# Reading a nanobody interface with a DUF1697 protein

## The starting design and how it sits

The starting design is a 121-residue nanobody modelled against a DUF1697 domain-containing protein from Lactobacillales.

Target sequence: MEPYVIYLRGINVGGKNKIKMIALRAALTAAGFEQVRTYIQSGNIALLSSLPKEKVRTKIEQLLAQKFVLDSELIQVLVLNASLYQAIIAEKPDTFGVKFKDRDYRYEILFPIAVTPDELLEELVVREGVDRVWKGTHALYFRRPGPAHPDYSKTALARIVKKPIYQSITVRNYRTAMKMSEILQALSSRCCKNVKP

Starting binder sequence: EVQLLESGGGLVQPGGSLRLSCAASGFTLGFFEMSWVRQAPGKGPEWVSGIIVDDDDTYYADSVKGRFTISRDNSKNTLYLQMNSLRAEDTAVYYCARTNEDDFPFILDYRGQGTLVTVSS

Co-folded model of the target and the binder:
């Protein structure tokens, strides 16, 4: 049994692709996934499975299409095993997520689905004093100003939202990413019967 | 069904106070960043204040800092905006709004019909 984090792209957004979390957890459990956990009403899932990553992804894609009435033809499913997910969290820059008294900074992790981190970085044009990007081995780490800033809608991430490359990534804010790390860690401790610390 | 219902607006004199409420249904308000946004007649929307999950982390536009206080009561699934020392330029329709937590963090997902605040002598 291996722990996974699974990000669904674009469910329960703007009144579209409505999925009740109780129904999602029940469907995943009925499909043979174990210890199914969700965080908030977004597509943030943690679970155990003996299936390899690619079979987990396809099984969830099929389940979503079969069990739910969706407004989109395809909900993209990102599957990250526990070691990869925690490596992404551990690789975050030293100042990523840091709260400043007189600045409203927002932090996101950009998870590639169908692009490399280098390809994604080429599309992000940051401006000194406005936004910042750090490239990791597996993901990008982004800092932007909050809504009060005059350049709030003019950040590098905001500018790619309408571009095709945006369909090749999934984005989670710092709080969500860290909460999923905590949930995954709790699952990992229950998963392994004889693994030493 | 996600719904947000604002109330508490009205006519008030300069220097007065009002408390706005936003009742949320269809989601657990305490798990999302929530904001107040206002729109004055003939102007675009202006972000006013926000509050995030799991701490006292609140933030404000410079135009309201020190006068407005955002808060919430998670047991009632309700967001509040306490507005003190009101000025004529605070006249607007006030909306509460939910921030998207996944791939659309730049879009305020939902807002209600709003509540009108008029500051006039």
């Amino acid at each position: 049994m291996e722990p996974y984090v699974i990000y669904l792209r674009g469910i329960n957004v703007g009144g579209k692709n409505k999925i009740k979390m109780i129904a999602l957890r029940a469907a995943l459990t009925a499909a043979g996934f174990e210890q199914v956990r969700t965080y908030i009403q977004s597509g943030n899932i943690a679970l155990l499975s003996s299936l390899p990553k690619e079979k987990v992804r396809t099984k969830i894609e099929q389940l979503l299409a079969q069990k739910f009435v969706l407004d989109s033809e395809l909900i993209q499913v990102l599957v990250l095993n526990a070691s990869l997910y925690q490596a992404i969290i551990a690789e975050k820059p030293d100042t990523f997520g840091v709260k400043f008294k007189d600045r409203d900074y927002r932090y996101e992790i950009l998870f590639p689905i169908a692009v490399t981190p280098d390809e994604l970085l080429e599309e992000l044009v940051v401006r000194e004093g406005v936004d910042r990007v750090w490239k990791g081995t597996h993901a990008l780490y982004f800092r932007r100003p909050g809504p009060a800033h005059p350049d709030y809608s003019k950040t590098a991430l905001a500018r790619i939202v309408k571009k095709p490359i945006y369909q090749s990534i999934t984005v989670r804010n710092y709080r969500t990413a860290m909460k999923m790390s905590e949930i995954l860690q709790a699952l990992s401790s229950r998963c392994c019967k004889n693994v030493k610390p | 069904e996600v719904q947000l219902l604002e109330s508490g607006g009205g006519l008030v004199q300069p220097g007065g106070s009002l408390r706005l409420s936003c009742a949320a249904s269809g989601f657990t308000l305490g798990f999302f960043e929530m904001s107040w946004v206002r729109q004055a007649p003939g102007k675009g929307p202006e972000w006013v204040s926000g509050i995030i999950v799991d701490d006292d982390d609140t933030y404000y536009a410079d135009s309201v800092k020190g006068r407005f206080t955002i808060s919430r009561d998670n047991s009632k699934n309700t967001l509040y905006l306490q507005m003190n020392s009101l000025r004529a330029e605070d006249t607007a329709v006030y909306y509460c709004a939910r921030t998207n937590e996944d791939d659309f963090p730049f879009i305020l997902d939902y807002r209600g019909q709003g509540t009108l605040v008029t500051v006039s002598s």

Numbering runs sequentially along each chain, not by an antibody scheme. All structures and changes in binding here come from computation, not experiment.

In the binder's CDR3, E101 and D103 form salt bridges with target R175 and R172, while F104 lies against target V13 and F106 against target R144, L157, A158 and V161. CDR1 meets target I40, Q41 and R106, CDR2 reaches target K99, D104 and R175, and framework W47 rests on target P147 and A148.

Each variant alters the current lead, initially this design, and is compared with it. All substitutions are in the binder.

## CDR1 and the core of CDR3

Could E33W give the binder a tighter hold on the target?

Result: No, a looser hold is predicted. Binder E33 forms a salt bridge with target R106, and with tryptophan there the binder cannot be placed reliably. Lost charge pairing, added bulk or both may be responsible.

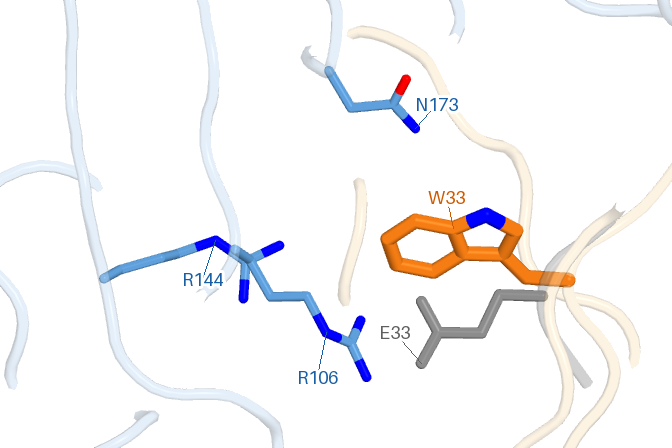
E33W is shown with the old side chain in gray, the new in orange, and target R106, R144 and N173 in blue. Only one of the repeated predictions is pictured each time, with dashes for its possible hydrogen bonds; a bond that most other predictions lack is treated as absent in the text.

What is the predicted effect of E101S on binding?

Result: Positive, and this variant becomes the current lead. Glutamate hydrogen-bonds to target N173 and pairs with target R175. Serine gives up the salt bridge and holds N173 through its backbone. Meanwhile binder D102 gains a salt bridge with target R172, and binder F104 and P105 settle against target V161 and E108, respectively. A smaller residue may let the whole loop seat better.

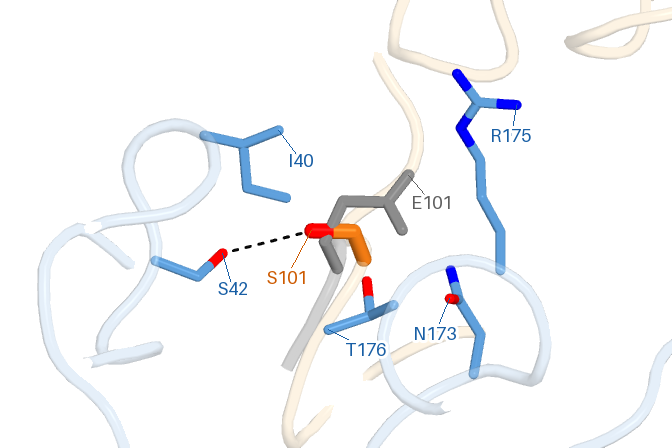
E101S is shown with target S42, N173 and R175.

Is the F31D variant a gain or a loss for binding?

Result: Seemingly neither; the prediction is a wash, and F31 stays. Both side chains lie against target I40, suggesting that this contact does not need an aromatic ring.

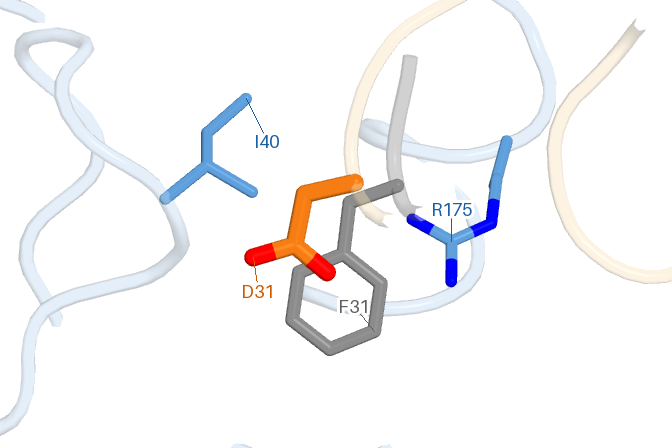
F31D is shown beside target I40 and R175.

Would the P105K variant hurt the binder's grip?

Result: Yes, it is expected to weaken binding greatly. Binder P105 nestles against target E108 and V171, and its backbone hydrogen-bonds to target R144. The lysine variant has no dependable binding arrangement. Proline probably shapes the loop, whereas lysine adds flexibility and positive charge near an arginine.

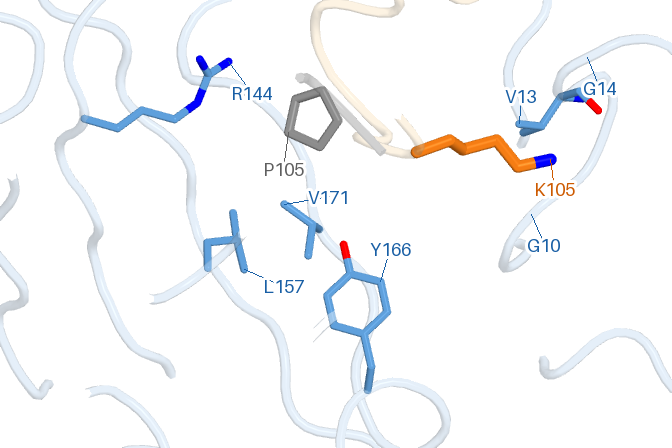
P105K, laid onto the earlier design's pose, is shown with target V13, R144, L157 and V171.

## The CDR2 edge

Evaluate D54E: better binder, worse binder, or equivalent?

Result: Equivalent, as computed, so D54 stays. Aspartate only grazes target R175, while the longer glutamate lies against it, forms a salt bridge and hydrogen-bonds to target Y39. These added contacts bring no clear benefit, perhaps because ordering and desolvating a flexible side chain has its own cost.

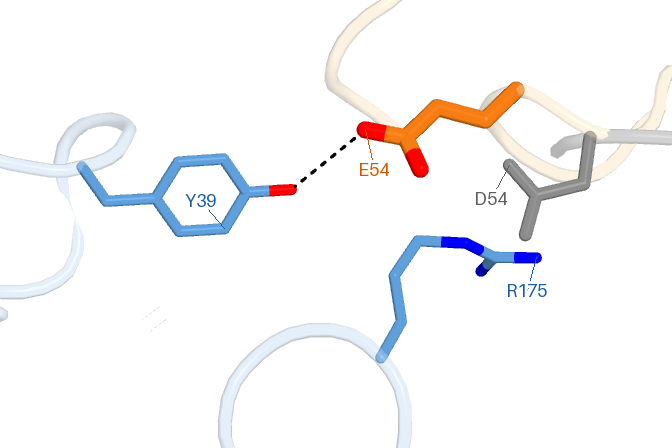
D54E is shown with target Y39 and R175.

## Along CDR3

Could T99V tighten the binder's hold?

Result: No, the modelled hold is looser. Neither residue touches the target consistently, yet binder F104 loses its contact with target V161, and binder P105 with target E108. Valine replaces a hydroxyl with a methyl, so threonine's polarity may help support the loop.

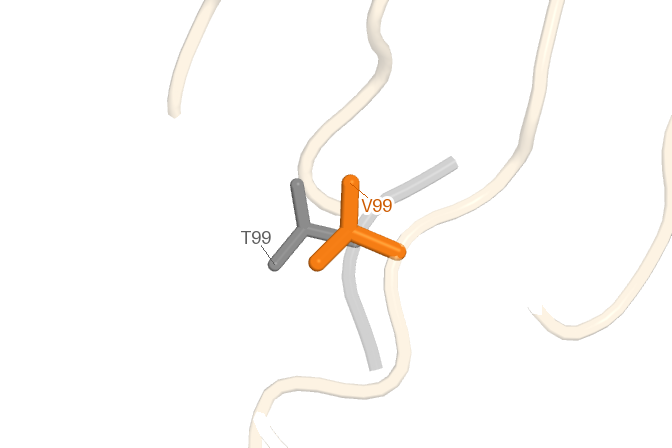
T99V is shown with no target residue close enough to draw.

How does S101H affect predicted binding?

Result: Negatively. Histidine leans on target V13 in place of serine's backbone hydrogen bond to target N173, and binder P105 parts from target E108. Like the comparison with glutamate, this suggests that a small residue fits best here.

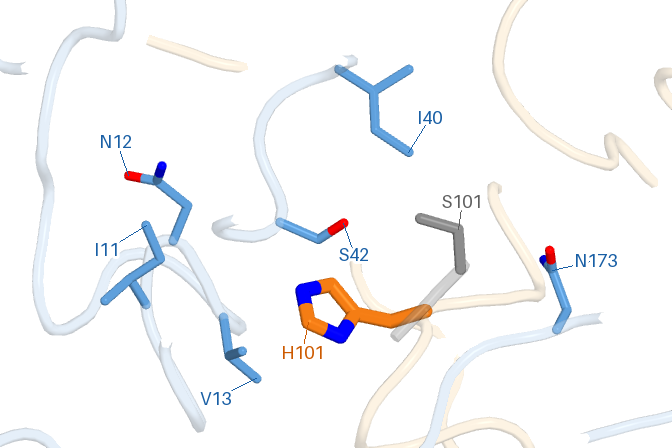
S101H is shown with target V13, S42 and N173.

Would you count R98K as a gain or a loss?

Result: Seemingly a large loss in predicted binding. Binder R98 hydrogen-bonds to target Q41, and with lysine no convincing complex emerges. Because the charge is unchanged, arginine's reach or hydrogen-bonding geometry is probably what matters.

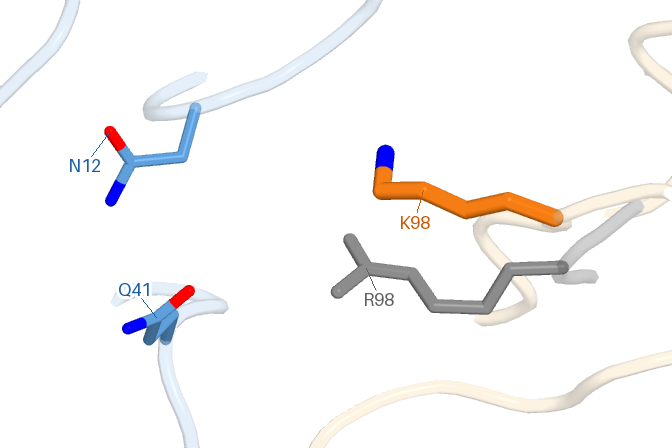
R98K is shown near target N12 and Q41.

Would F106R hurt the grip on the target?

Result: Yes, weaker binding is predicted. Binder F106 covers the hydrophobic target residues L157, A158 and V161. Arginine instead brings positive charge near target R106 and R144, which likely repel it. Neighbours rearrange too: binder S101 loses its bond to target N173, and binder D102 trades packing against target S42 and R172 for contacts with target I40 and N173.

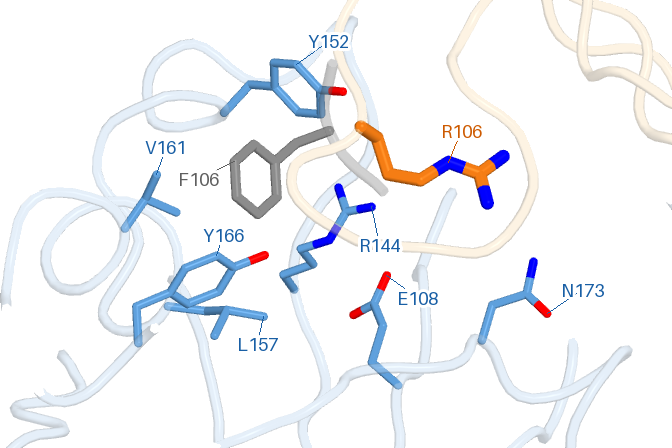
F106R is shown with target R144, Y152, L157 and V161.

Evaluate S101E+D102F+F104Y: better, worse, or equivalent?

Result: A far worse binder, by prediction. In the current lead, S101 bonds to target N173, D102 engages target S42 and R172, and F104 touches target V13, V161 and Y166. The variant cannot be positioned with confidence. A phenyl ring in the polar site at binder 102 is a plausible problem, but the substitutions' effects cannot be separated.

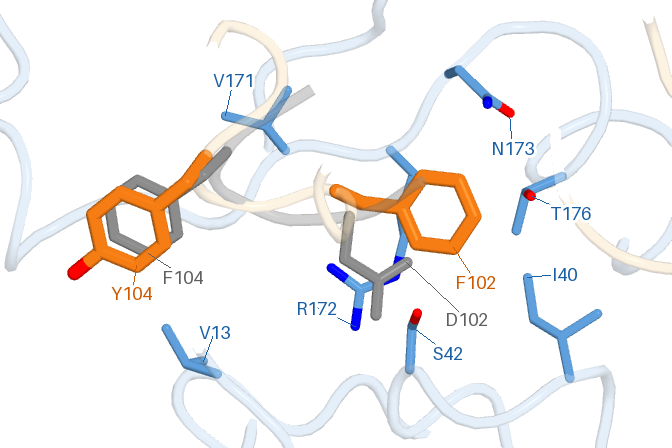
D102F+F104Y is shown with target V13, S42, R172 and T176.

Could S101K+F104Q+P105H give a tighter hold?

Result: No, a much looser hold is expected. The variant enlarges the serine beside target N173, removes the ring against target V13 and replaces the proline beside target V171. No trustworthy arrangement is found, so blame cannot be assigned, although other replacements of binder S101 and P105 also fare poorly alone.

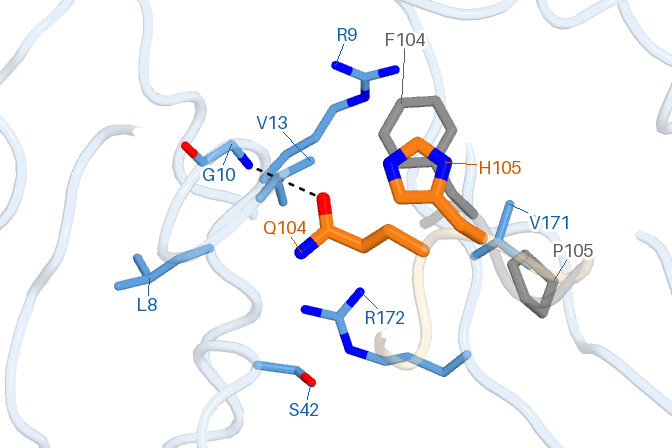
F104Q+P105H is shown with target R9, V13, V171 and R172.

## CDR1 beside target I40 and Q41

What is the effect of F32Y on computed binding?

Result: Positive, and the current lead becomes E101S+F32Y. The ring stays against target I40, and tyrosine adds a hydrogen bond to the backbone of target Q41. The gain plausibly comes from adding a polar contact without sacrificing packing.

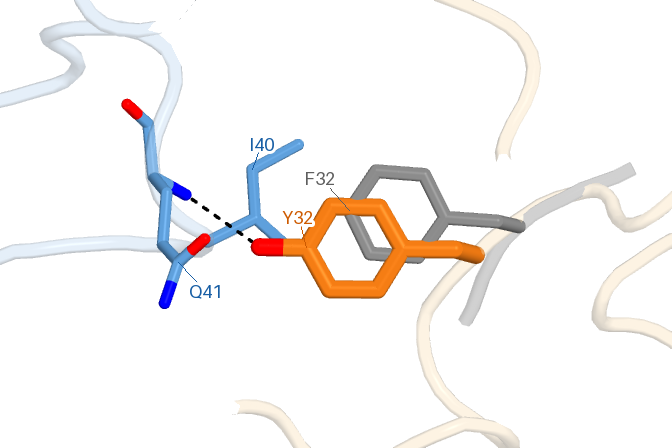
F32Y is shown with target I40 and Q41.

## Across the CDR loops

Is I52R+D102N+F104R a gain or a loss?

Result: Seemingly a gain in predicted binding, and all three substitutions join the current lead. Binder I52 has no lasting target contact, whereas R52 forms a salt bridge with target D104 and bonds to the backbone of target Y105. Binder N102 keeps aspartate's hydrogen bonds to target S42, T176 and the N173 backbone. Binder R104 still touches target V13 but leaves target Y166.

Elsewhere, binder D55 pairs with target K99 and binder P105 meets target L157, while binder S101 loses its backbone bond to target N173. The new arginines sit near like charges, target R106 and R9, so the net gain need not mean that each substitution helps.

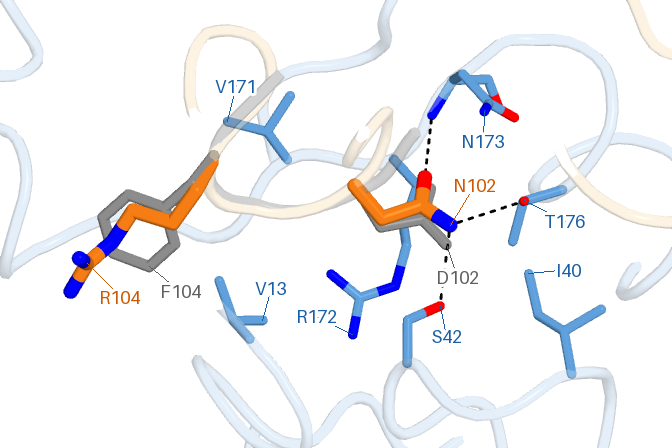
D102N+F104R is shown with target V13, S42, R172, N173 and T176.

Would N102D hurt the binder's grip?

Result: Yes, modelled binding weakens sharply. Aspartate keeps the hydrogen bonds to target S42 and T176, adds one to target N44 and forms a salt bridge with target R172. The bond to the target N173 backbone goes, as does binder D109's backbone bond to target G15. These contacts do not readily explain so large a loss; burying a charge may be costly. The comparison does isolate asparagine as the favored residue in this background.

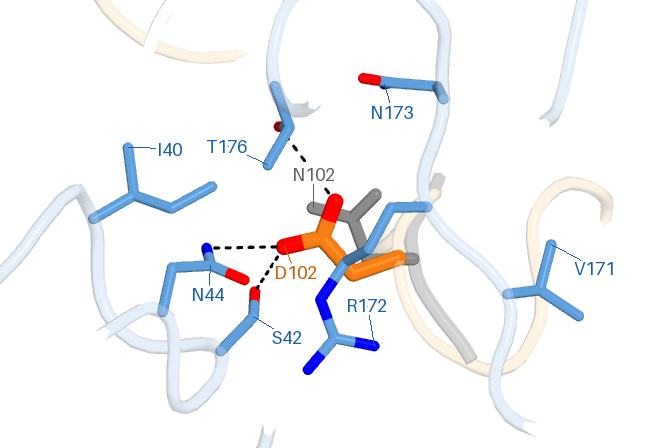
N102D is shown with target S42, N44, R172 and T176.

Evaluate R52I+V53I+N102D: better, worse, or equivalent?

Result: A much worse binder, as computed. Binder I52 loses arginine's links to target D104 and Y105, I53 stays against target R175 and adds a backbone hydrogen bond, and D102 again pairs with target R172. The binder shifts, separating its G26 from target Q41 and its Y32 from target I40. N102D is very costly alone, so the role of the other substitutions is unclear.

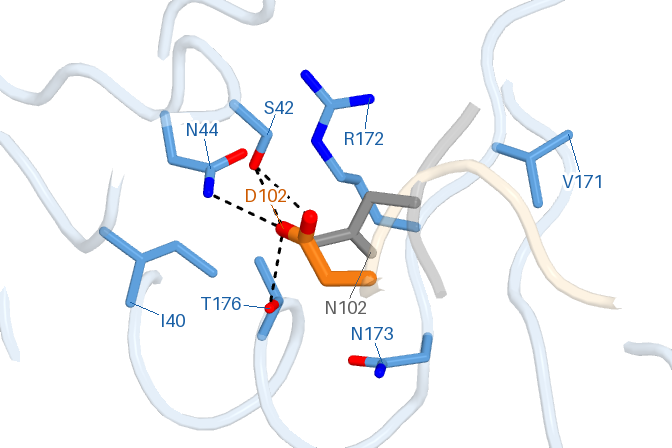
The N102D substitution of this variant is shown with target I40, S42, N44 and R172.

Could R52E+R98S+F106W strengthen the hold?

Result: No, the predicted hold is far looser. Binder E52 pairs with target K99 and R175 instead of target D104, and S98 lacks arginine's bond to target Q41. Binder W106 covers the same patch as phenylalanine and adds a backbone bond to target Y152, while binder N102 loses target T176. Given the R98K result, R98S is a suspect, but it is not isolated here.

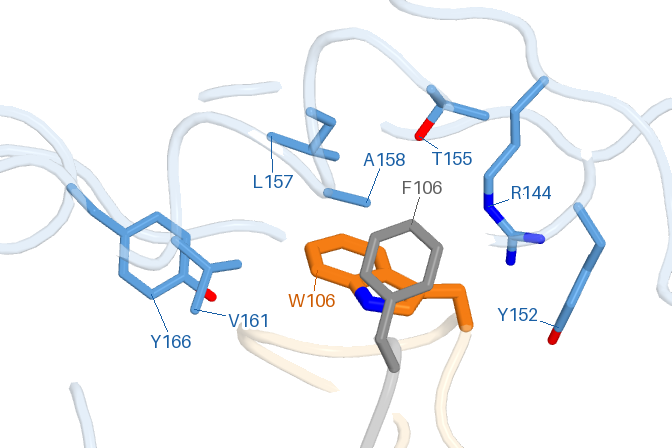
F106W is shown with target R144, Y152, L157, A158 and V161.

What is the expected effect of F31W+R52Y+S101H on binding?

Result: Strongly negative. Binder W31 lies against target I40 and Q41, where phenylalanine makes little contact. Binder Y52 hydrogen-bonds to target D104 and R106 but lacks the salt bridge, and H101 exchanges target N173 for target I11, V13 and S42. The binder moves, breaking its G26 bond to target Q41 and its D54 salt bridge with target R175. Together, the bulky rings may displace it.

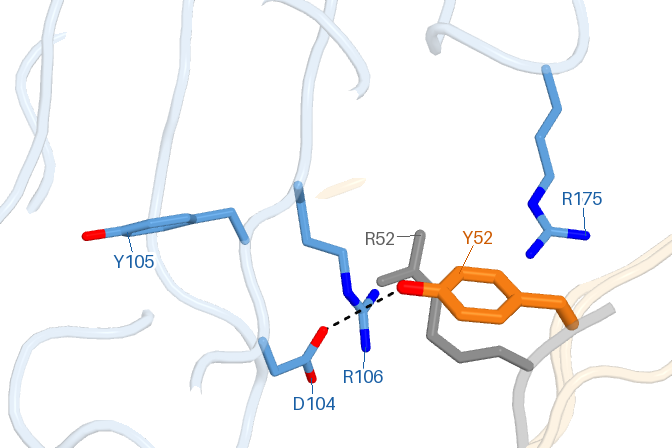
R52Y is shown with target D104, Y105, R106 and R175.

## The whole interface

The best design carries F32Y+I52R+E101S+D102N+F104R. It is predicted to bind far better than the start, with moderate confidence in the modelled interface.

Final binder sequence: EVQLLESGGGLVQPGGSLRLSCAASGFTLGFYEMSWVRQAPGKGPEWVSGIRVDDDDTYYADSVKGRFTISRDNSKNTLYLQMNSLRAEDTAVYYCARTNSNDRPFILDYRGQGTLVTVSS

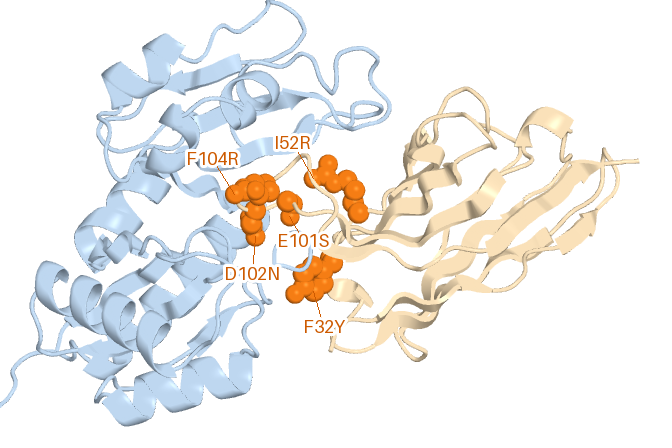
The final complex is shown with the target pale blue, the binder pale orange and side chains that differ from the start as orange spheres.

The predictions favor an interface built around CDR3: a small serine at 101, a neutral asparagine at 102 beside target S42 and T176, proline at 105, and phenylalanine at 106 on the hydrophobic patch around target L157. Binder R98 and T99 are preferred even over close chemical relatives. Binder D103 engages target T170, V171 and R172, though no variant tests it.

In the other loops, they favor tyrosine at 32 for target I40 and Q41, glutamate at 33 opposite target R106 and, on evidence from combinations only, arginine at 52 opposite target D104. Binder positions 31 and 54 show some tolerance.

They disfavor large side chains at binder 101, tryptophan at 33, positive charge at 105 or 106, and aspartate at 102 in the final background. Extra contacts alone are a poor guide on this target, so judge each substitution by how the surrounding loops sit afterward.